# Tuning a minibinder against a CoA-binding domain-containing protein

The target is a CoA-binding domain-containing protein.

Target sequence: MENEEEVIKEVLLKYKNIATVGFSKDPSKAAFQVPKFLMDHGYNVIPVNPSASEILGKKSYPSILDVPDKVEIVEIFRPSNEVPKIVDQVLERVKKVGDVKVIWMQEGIRNDEAAEKARKAGLVVIQDRCMYKEYMKKIFNVNNPPPVSSLKNS

Starting binder: DWYDEFYGSLSPEAQRRLDAIFARLRAAGDREGERFFRAALRGLYEARGYLSRRQRLRAIDSVLRLMEEQ

Predicted starting complex, target first:
């Protein structure tokens, strides 16, 4: 907790199973590019997007509660005001399955009330951090990575 | 193959470190660790199009250190 940078590094090394809430179908968006980067770097990434049946060859589910696979990290690419509903679904999954350990709100996404609720339930919560940038910094030791949009996508 | 090109580009010391790391992971039966770090190395190989040479060398050392710590 005191060393958030070490917590982020531990999370990226320890947990491989990610559900991405708000996984976009649009290849020009970070909400597509970042989860694709994670797929390409050894993470098992499951799309959660009720408007899609499939993204990048993976079945997409309407909610985190519908994902049959193991989920350790819930990556959130939805507006801050939608985070409380997503956290409530995650906490329901924690009660029923017990596999989720981390909620990760992407860059520009923050909801302190929802974060505190999740932390009180025993989850690690990361807010306003890009998983691509943190992987580049923590795993590759590249402190000023290029924008994820500069990587070849689609 | 990408791995042969990647491995061949490493210094002899980096090659020895990598061999020792995978031998240890294999002996421990850590298939998930082996798979994860092999994917990280592939991603690093692909990054040669957008990382500088200095950044790539730093990233190689970083990944090797992380693998040694696991």
């Amino acid at each position: 907790m005191e060393n958030e940078e070490e917590v982020i590094k531990e999370v990226l090394l320890k947990y491989k199973n990610i559900a991405t809430v708000g996984f976009s179908k649009d290849p020009s968006k970070a909400a597509f590019q970042v989860p694709k980067f994670l797929m390409d770097h050894g993470y098992n990434v499951i799309p959660v997007n009720p408007s899609a049946s499939e993204i990048l060859g993976k079945k997409s589910y309407p909610s985190i509660l519908d994902v049959p696979d193991k989920v350790e990290i819930v990556e959130i690419f939805r507006p801050s005001n939608e985070v409380p509903k997503i956290v409530d679904q995650v906490l329901e999954r924690v009660k029923k399955v017990g596999d989720v350990k981390v909620i990760w709100m992407q860059e520009g996404i923050r909801n302190d009330e929802a974060a505190e609720k999740a932390r009180k339930a025993g989850l690690v919560v990361i807010q306003d951090r890009c998983m691509y940038k943190e992987y580049m910094k923590k795993i590759f030791n590249v402190n000023n990575p290029p924008p994820v949009s500069s990587l070849k996508n689609s | 193959d990408w791995y042969d090109e990647f491995y061949g580009s490493l210094s002899p010391e980096a090659q020895r470190r990598l061999d020792a790391i995978f031998a240890r992971l294999r002996a421990a039966g850590d298939r998930e660790g082996e798979r994860f770090f092999r994917a990280a190395l592939r991603g690093l190989y692909e990054a040669r199009g957008y990382l500088s040479r200095r950044q790539r060398l730093r990233a190689i050392d970083s990944v090797l250190r992380l693998m040694e710590e696991q």

Every structure here is a computer model, and every binding outcome is predicted from those models rather than measured.

## The binder's loop and C-terminal end

The first mutant combines Y50I, L66Q and Q70Y. In the starting binder, Tyr50 lies against target Pro146 and Leu151, Leu66 against target Leu13 and Ile139, and Gln70 grazes that same Leu13. Computed binding goes down sharply, so the start remains the incumbent, the design to beat. Ile50 keeps both partners, while Tyr70 finds none. Gln66 trades Leu13 for target Lys9 and hydrogen-bonds to the target backbone at Lys138 and Ile139. A polar amide may be a poor replacement for leucine between hydrophobic side chains, though any of the three substitutions could contribute.

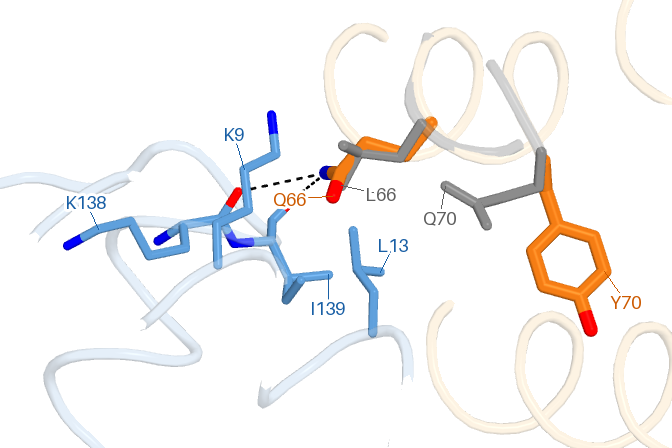
L66Q and Q70Y near target Lys9, Leu13, Lys138 and Ile139, with old side chains gray, new ones orange and target residues blue. In every panel, a dashed line is a polar contact in that particular model; the discussion ignores those that don't recur across predictions.

## Helix 3 and its hydrophobic contacts

F36V and A39I alter the binder's third helix, where Phe36 covers target Lys16, Gly42 and Tyr43, and Ala39 meets target His41. The predicted effect is negative. Val36 only brushes Lys16, and Ile39 sits on Gly42. Binder Tyr50 picks up target His41 and Met136, but that apparently cannot offset a lost ring and two β-branched residues, which tend to suit helices poorly.

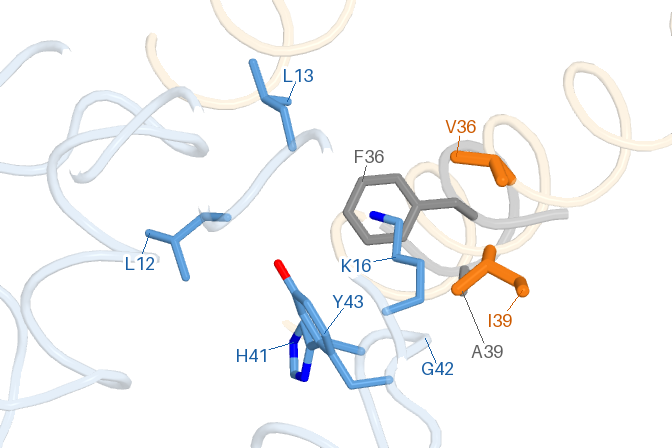
F36V and A39I beside target Lys16, His41, Gly42 and Tyr43.

F36A alone removes the ring from the same patch. Computed binding goes down. Ala36 has no lasting contact, and the interface rearranges: target His41 leaves binder Ala39 and hydrogen-bonds to binder Tyr50 and the Gly43 backbone, while the binder's loop lets go of target Val142 and Pro146. The ring probably helps seat the whole binder.

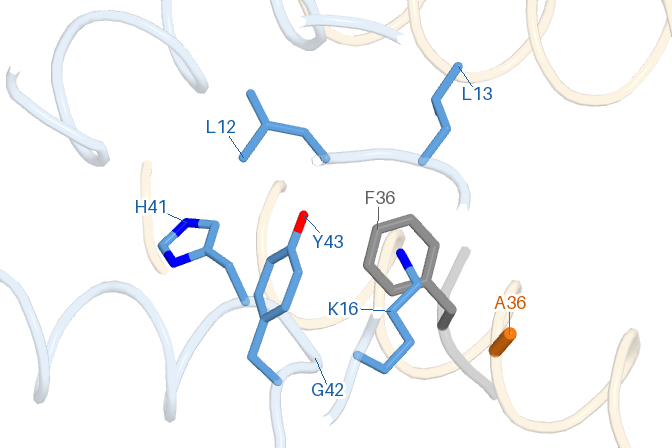
F36A with target Lys16, Gly42 and Tyr43.

L44D puts an aspartate where binder Leu44 rests on target Phe140. The predicted effect is strongly negative, and the model cannot place the binder reliably. A likely cause is the cost of stripping water from a carboxylate to press it against a nonpolar ring.

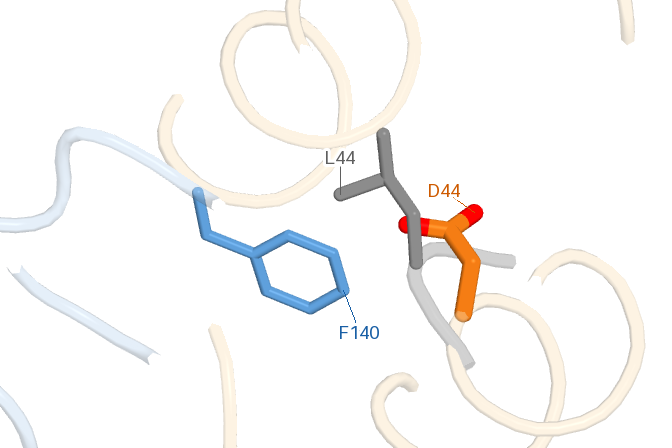
L44D next to target Phe140.

L44F and L66I keep both sites hydrophobic, replacing the leucine on target Phe140 and the one on target Leu13 and Ile139. Computed binding goes down a long way. Both new residues retain those partners, Ile66 adds target Lys9, and binder Tyr50 slips from target Pro146 to Ser150. These contacts do not explain so large a loss, though side-chain shape may matter.

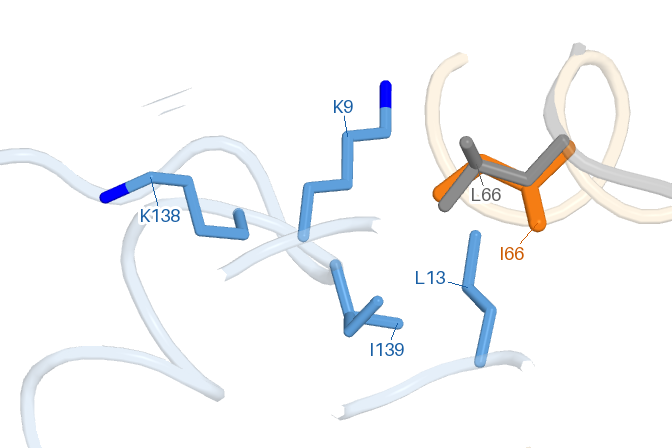
L66I among target Lys9, Leu13, Lys138 and Ile139.

## Along the target's C-terminal stretch

Y50R replaces the binder's loop tyrosine, which lies on target Pro146 and Leu151. The predicted effect is positive, and this mutant becomes the incumbent. Arg50 only skims target Pro146, Ser150 and Leu151, while binder Leu51 moves from target Val142 to Pro146. A flexible, charged residue may be comfortable at this edge, but the contacts offer no clear reason for the gain.

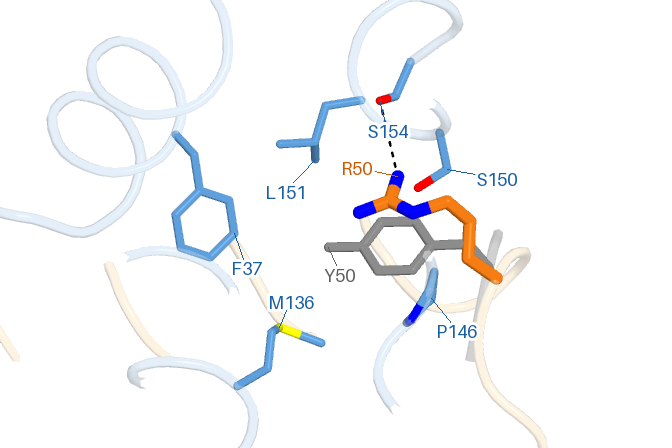
Y50R near target Pro146, Ser150 and Leu151.

E32A, Q55E and S62N are added to the Arg50 design. Binder Glu32 lightly touches target Lys16, Gln55 leans on target Val142, and Ser62 meets target Phe140 while hydrogen-bonding to the Ile139 backbone. Computed binding goes down steeply. Ala32 loses contact, and Glu55 only grazes target Val142 and Asn144. Asn62 bonds to the target backbone at Lys138 and Ile139 and lies against Asn141. Since that looks favorable, the altered charges at 32 and 55 are plausible culprits, although neither is tested alone.

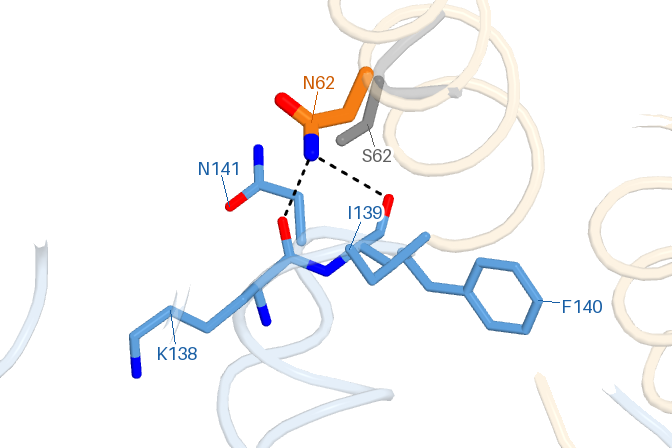
S62N beside target Lys138, Ile139, Phe140 and Asn141.

## The face formed by helices 3 and 4

F36R comes paired with G43L. Binder Phe36 sits on target Lys16, Gly42 and Tyr43, and binder Gly43 just reaches target His41 and Phe140. The predicted effect is heavily negative, with no dependable bound arrangement. Arginine would bring positive charge close to Lys16, and leucine may not fit where glycine allows a close approach.

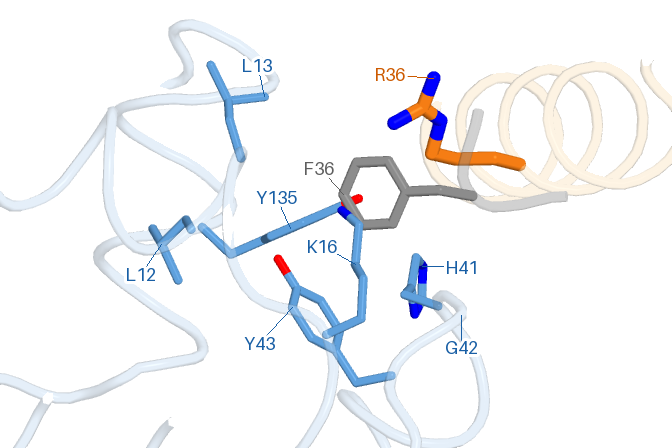
F36R with target Lys16, His41, Gly42 and Tyr43.

A39L and S62D change the binder's alanine on target His41 and the serine that bonds to the backbone of target Ile139. Computed binding goes far down, and again no convincing complex forms. Leucine may crowd His41, and aspartate, unlike serine or asparagine, cannot donate a side-chain hydrogen bond to a backbone carbonyl.

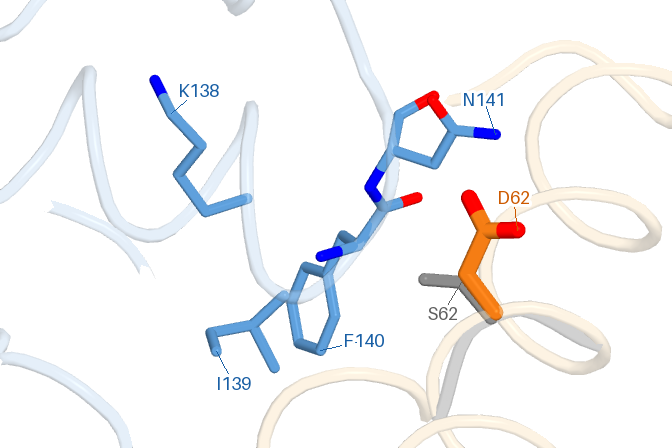
S62D, laid onto the earlier design's pose, near target Lys138, Ile139, Phe140 and Asn141.

With F36L and L66W, the binder gives up its ring on target Lys16, Gly42 and Tyr43 and gains one where leucine touches target Leu13 and Ile139. The result is a large negative predicted effect, and the binder's position is left uncertain. Leu36 may underfill its site, Trp66 may overfill its own, or both.

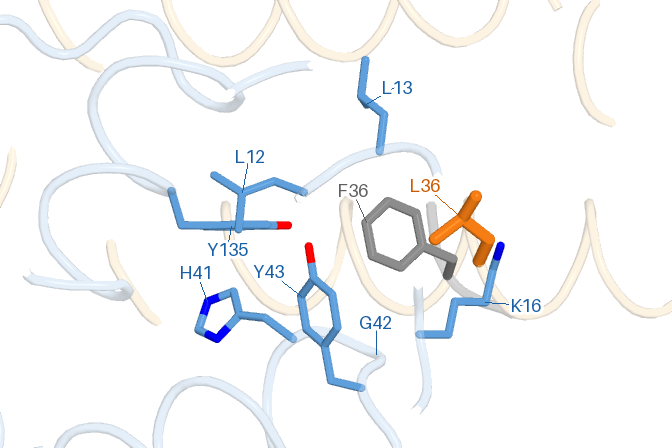
F36L near target Leu13, Lys16, Gly42 and Tyr43.

## Helix 3 and the adjoining loop

F36W enlarges the binder's ring over target Lys16, Gly42 and Tyr43, while R50Q replaces the arginine skimming target Pro146, Ser150 and Leu151. Computed binding goes down markedly. Trp36 keeps Lys16 and reaches target Leu13 and Ile139, but leaves Gly42 and Tyr43. Gln50 settles on Ser150 and Leu151. The loss could come from the displaced ring or from the glutamine, and this pair cannot separate them.

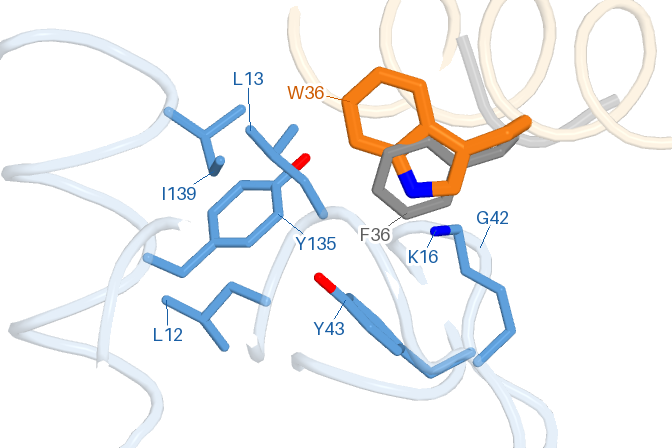
F36W among target Leu13, Lys16, Tyr43 and Ile139.

The next mutant carries A40L, R50K and L51M. Binder Ala40 has only glancing contact with target Tyr135 and Phe140, Arg50 skims the target's tail, and Leu51 rests on target Pro146. The predicted effect is strongly negative. Leu40 presses on Tyr135, Lys50 remains as loose as arginine, and Met51 merely brushes target Val142. Binder Ala39 also loses target His41, so the added bulk at 40 may lift the helix while the loop loses some of its grip.

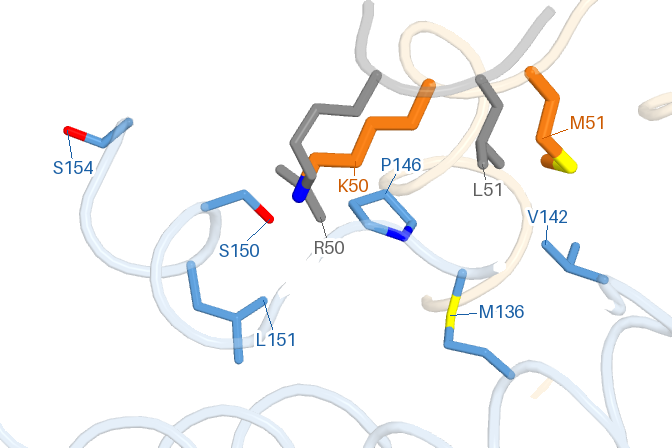
R50K and L51M near target Val142, Pro146, Ser150 and Leu151.

A39L, L44F and V63L enlarge three binder residues: Ala39 on target His41, and Leu44 and Val63 on target Phe140. Computed binding goes down by a wide margin. Phe44 and Leu63 stay on Phe140, but Leu39 shifts to target Gly42, the binder's Gly43 backbone bonds to His41, and binder Leu51 loses target Pro146. This suggests an already snug region where extra volume displaces the binder.

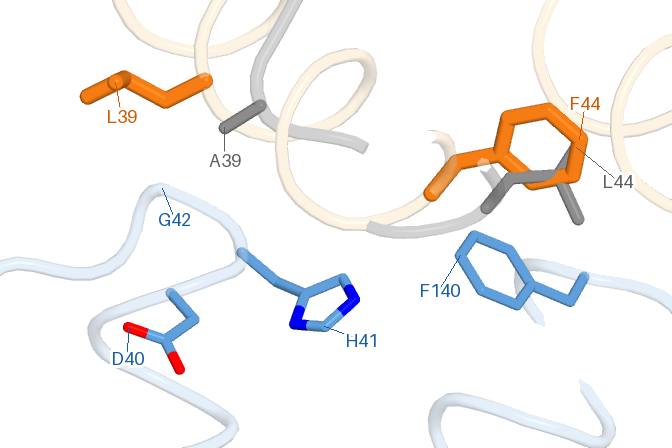
A39L and L44F with target Asp40, His41, Gly42 and Phe140.

R35K swaps one positive side chain for another at a binder position with no persistent target contact. Computed binding is essentially unchanged, and the Y50R design stays the incumbent. Lys35 does not engage the target either, which probably explains the indifference.

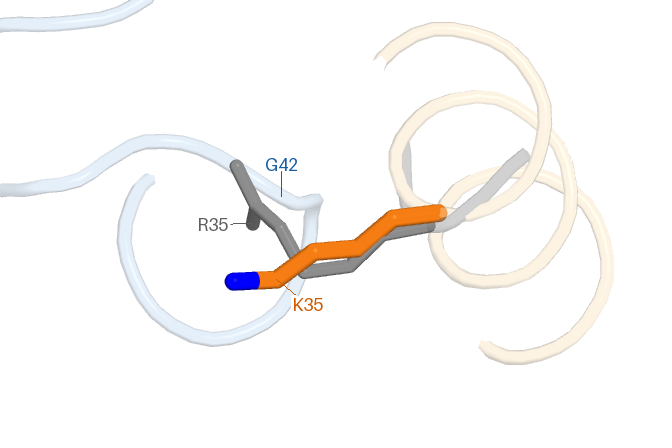
R35K near target Gly42.

## Around target Ile139

L10V, R50Y and S62N come together. Binder Leu10 has no stable target contact, Arg50 skims the target's tail, and Ser62 touches target Phe140 and bonds to the Ile139 backbone. The predicted effect is positive, and all three pass into the new incumbent. The restored Tyr50 lies on target Pro146 and Leu151, with binder Leu51 now on target Met136 and Val142. Asn62 bonds to the backbone of target Lys138 and Ile139 and meets Asn141, while binder Val63 gains Ile139.

The longer reach of the amide is a plausible source of the gain. However, Asn62 makes the same bonds in the unfavorable mutant with E32A and Q55E, so its companions matter and it cannot take sole credit.

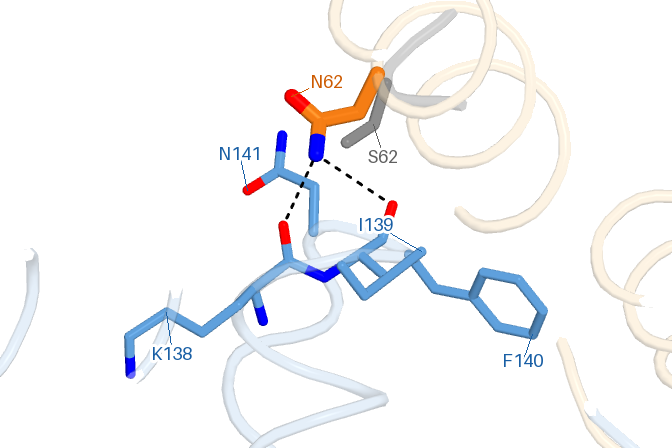
S62N against target Lys138, Ile139, Phe140 and Asn141.

F36W and I60L are made on this new background. Binder Phe36 covers target Lys16, Gly42 and Tyr43, whereas Ile60 in helix 4 has no regular target partner. Computed binding goes up, and both substitutions are kept. Trp36 holds all of phenylalanine's partners, adds target Leu13 and Ile139, and hydrogen-bonds to Tyr43. Binder Glu32 gains a hydrogen bond to target Asn17.

Here the indole spans the whole patch, which it does not do alongside R50Q, and that may explain the different outcomes. Leu60 stays off the target but could help through the binder's internal packing.

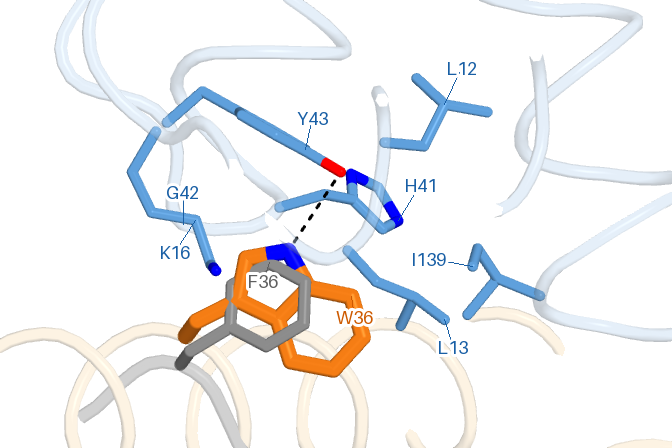
F36W with target Leu13, Lys16, Gly42, Tyr43 and Ile139.

## The whole interface

The best design overall carries L10V, F36W, I60L and S62N relative to the start. Its computed binding is far better, and its interface is modeled with confidence.

Final binder: DWYDEFYGSVSPEAQRRLDAIFARLRAAGDREGERWFRAALRGLYEARGYLSRRQRLRALDNVLRLMEEQ

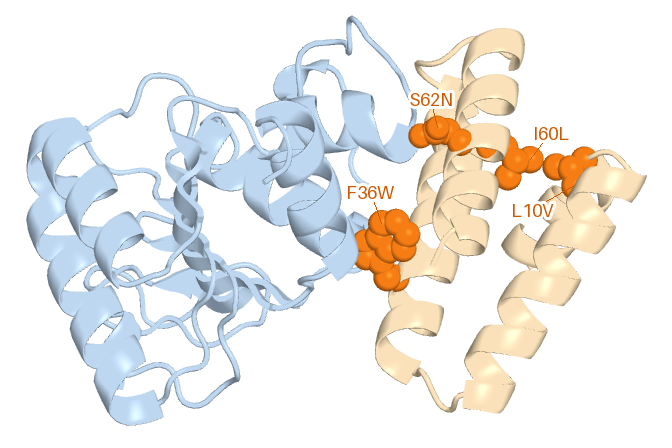
The final complex, with the target pale blue, the binder pale orange and side chains that differ from the start shown as orange spheres.

The predictions favor an aromatic residue at binder position 36 that covers target Lys16, Gly42 and Tyr43, with tryptophan attractive when it also reaches Leu13 and Ile139. They favor modest hydrophobic side chains around target Phe140, supplied by binder Leu44, Ala59 and Val63, and a leucine at 66 across target Leu13 and Ile139. Position 62 appears to need a neutral hydrogen-bond donor, serine or asparagine, facing the target backbone. In the best model, binder Glu32 and Arg58 add hydrogen bonds to target Asn17 and the Asn141 backbone. The binder's loop does well with tyrosine or arginine at 50 beside Leu51.

The clearest things to avoid are stripping the ring from binder position 36 and placing a negative charge at 44. Extra bulk at 39, 40, 43, 44 or 63, aspartate at 62 and replacements for Leu66 also look unfavorable in the predictions, although that evidence comes only from mutants with several substitutions.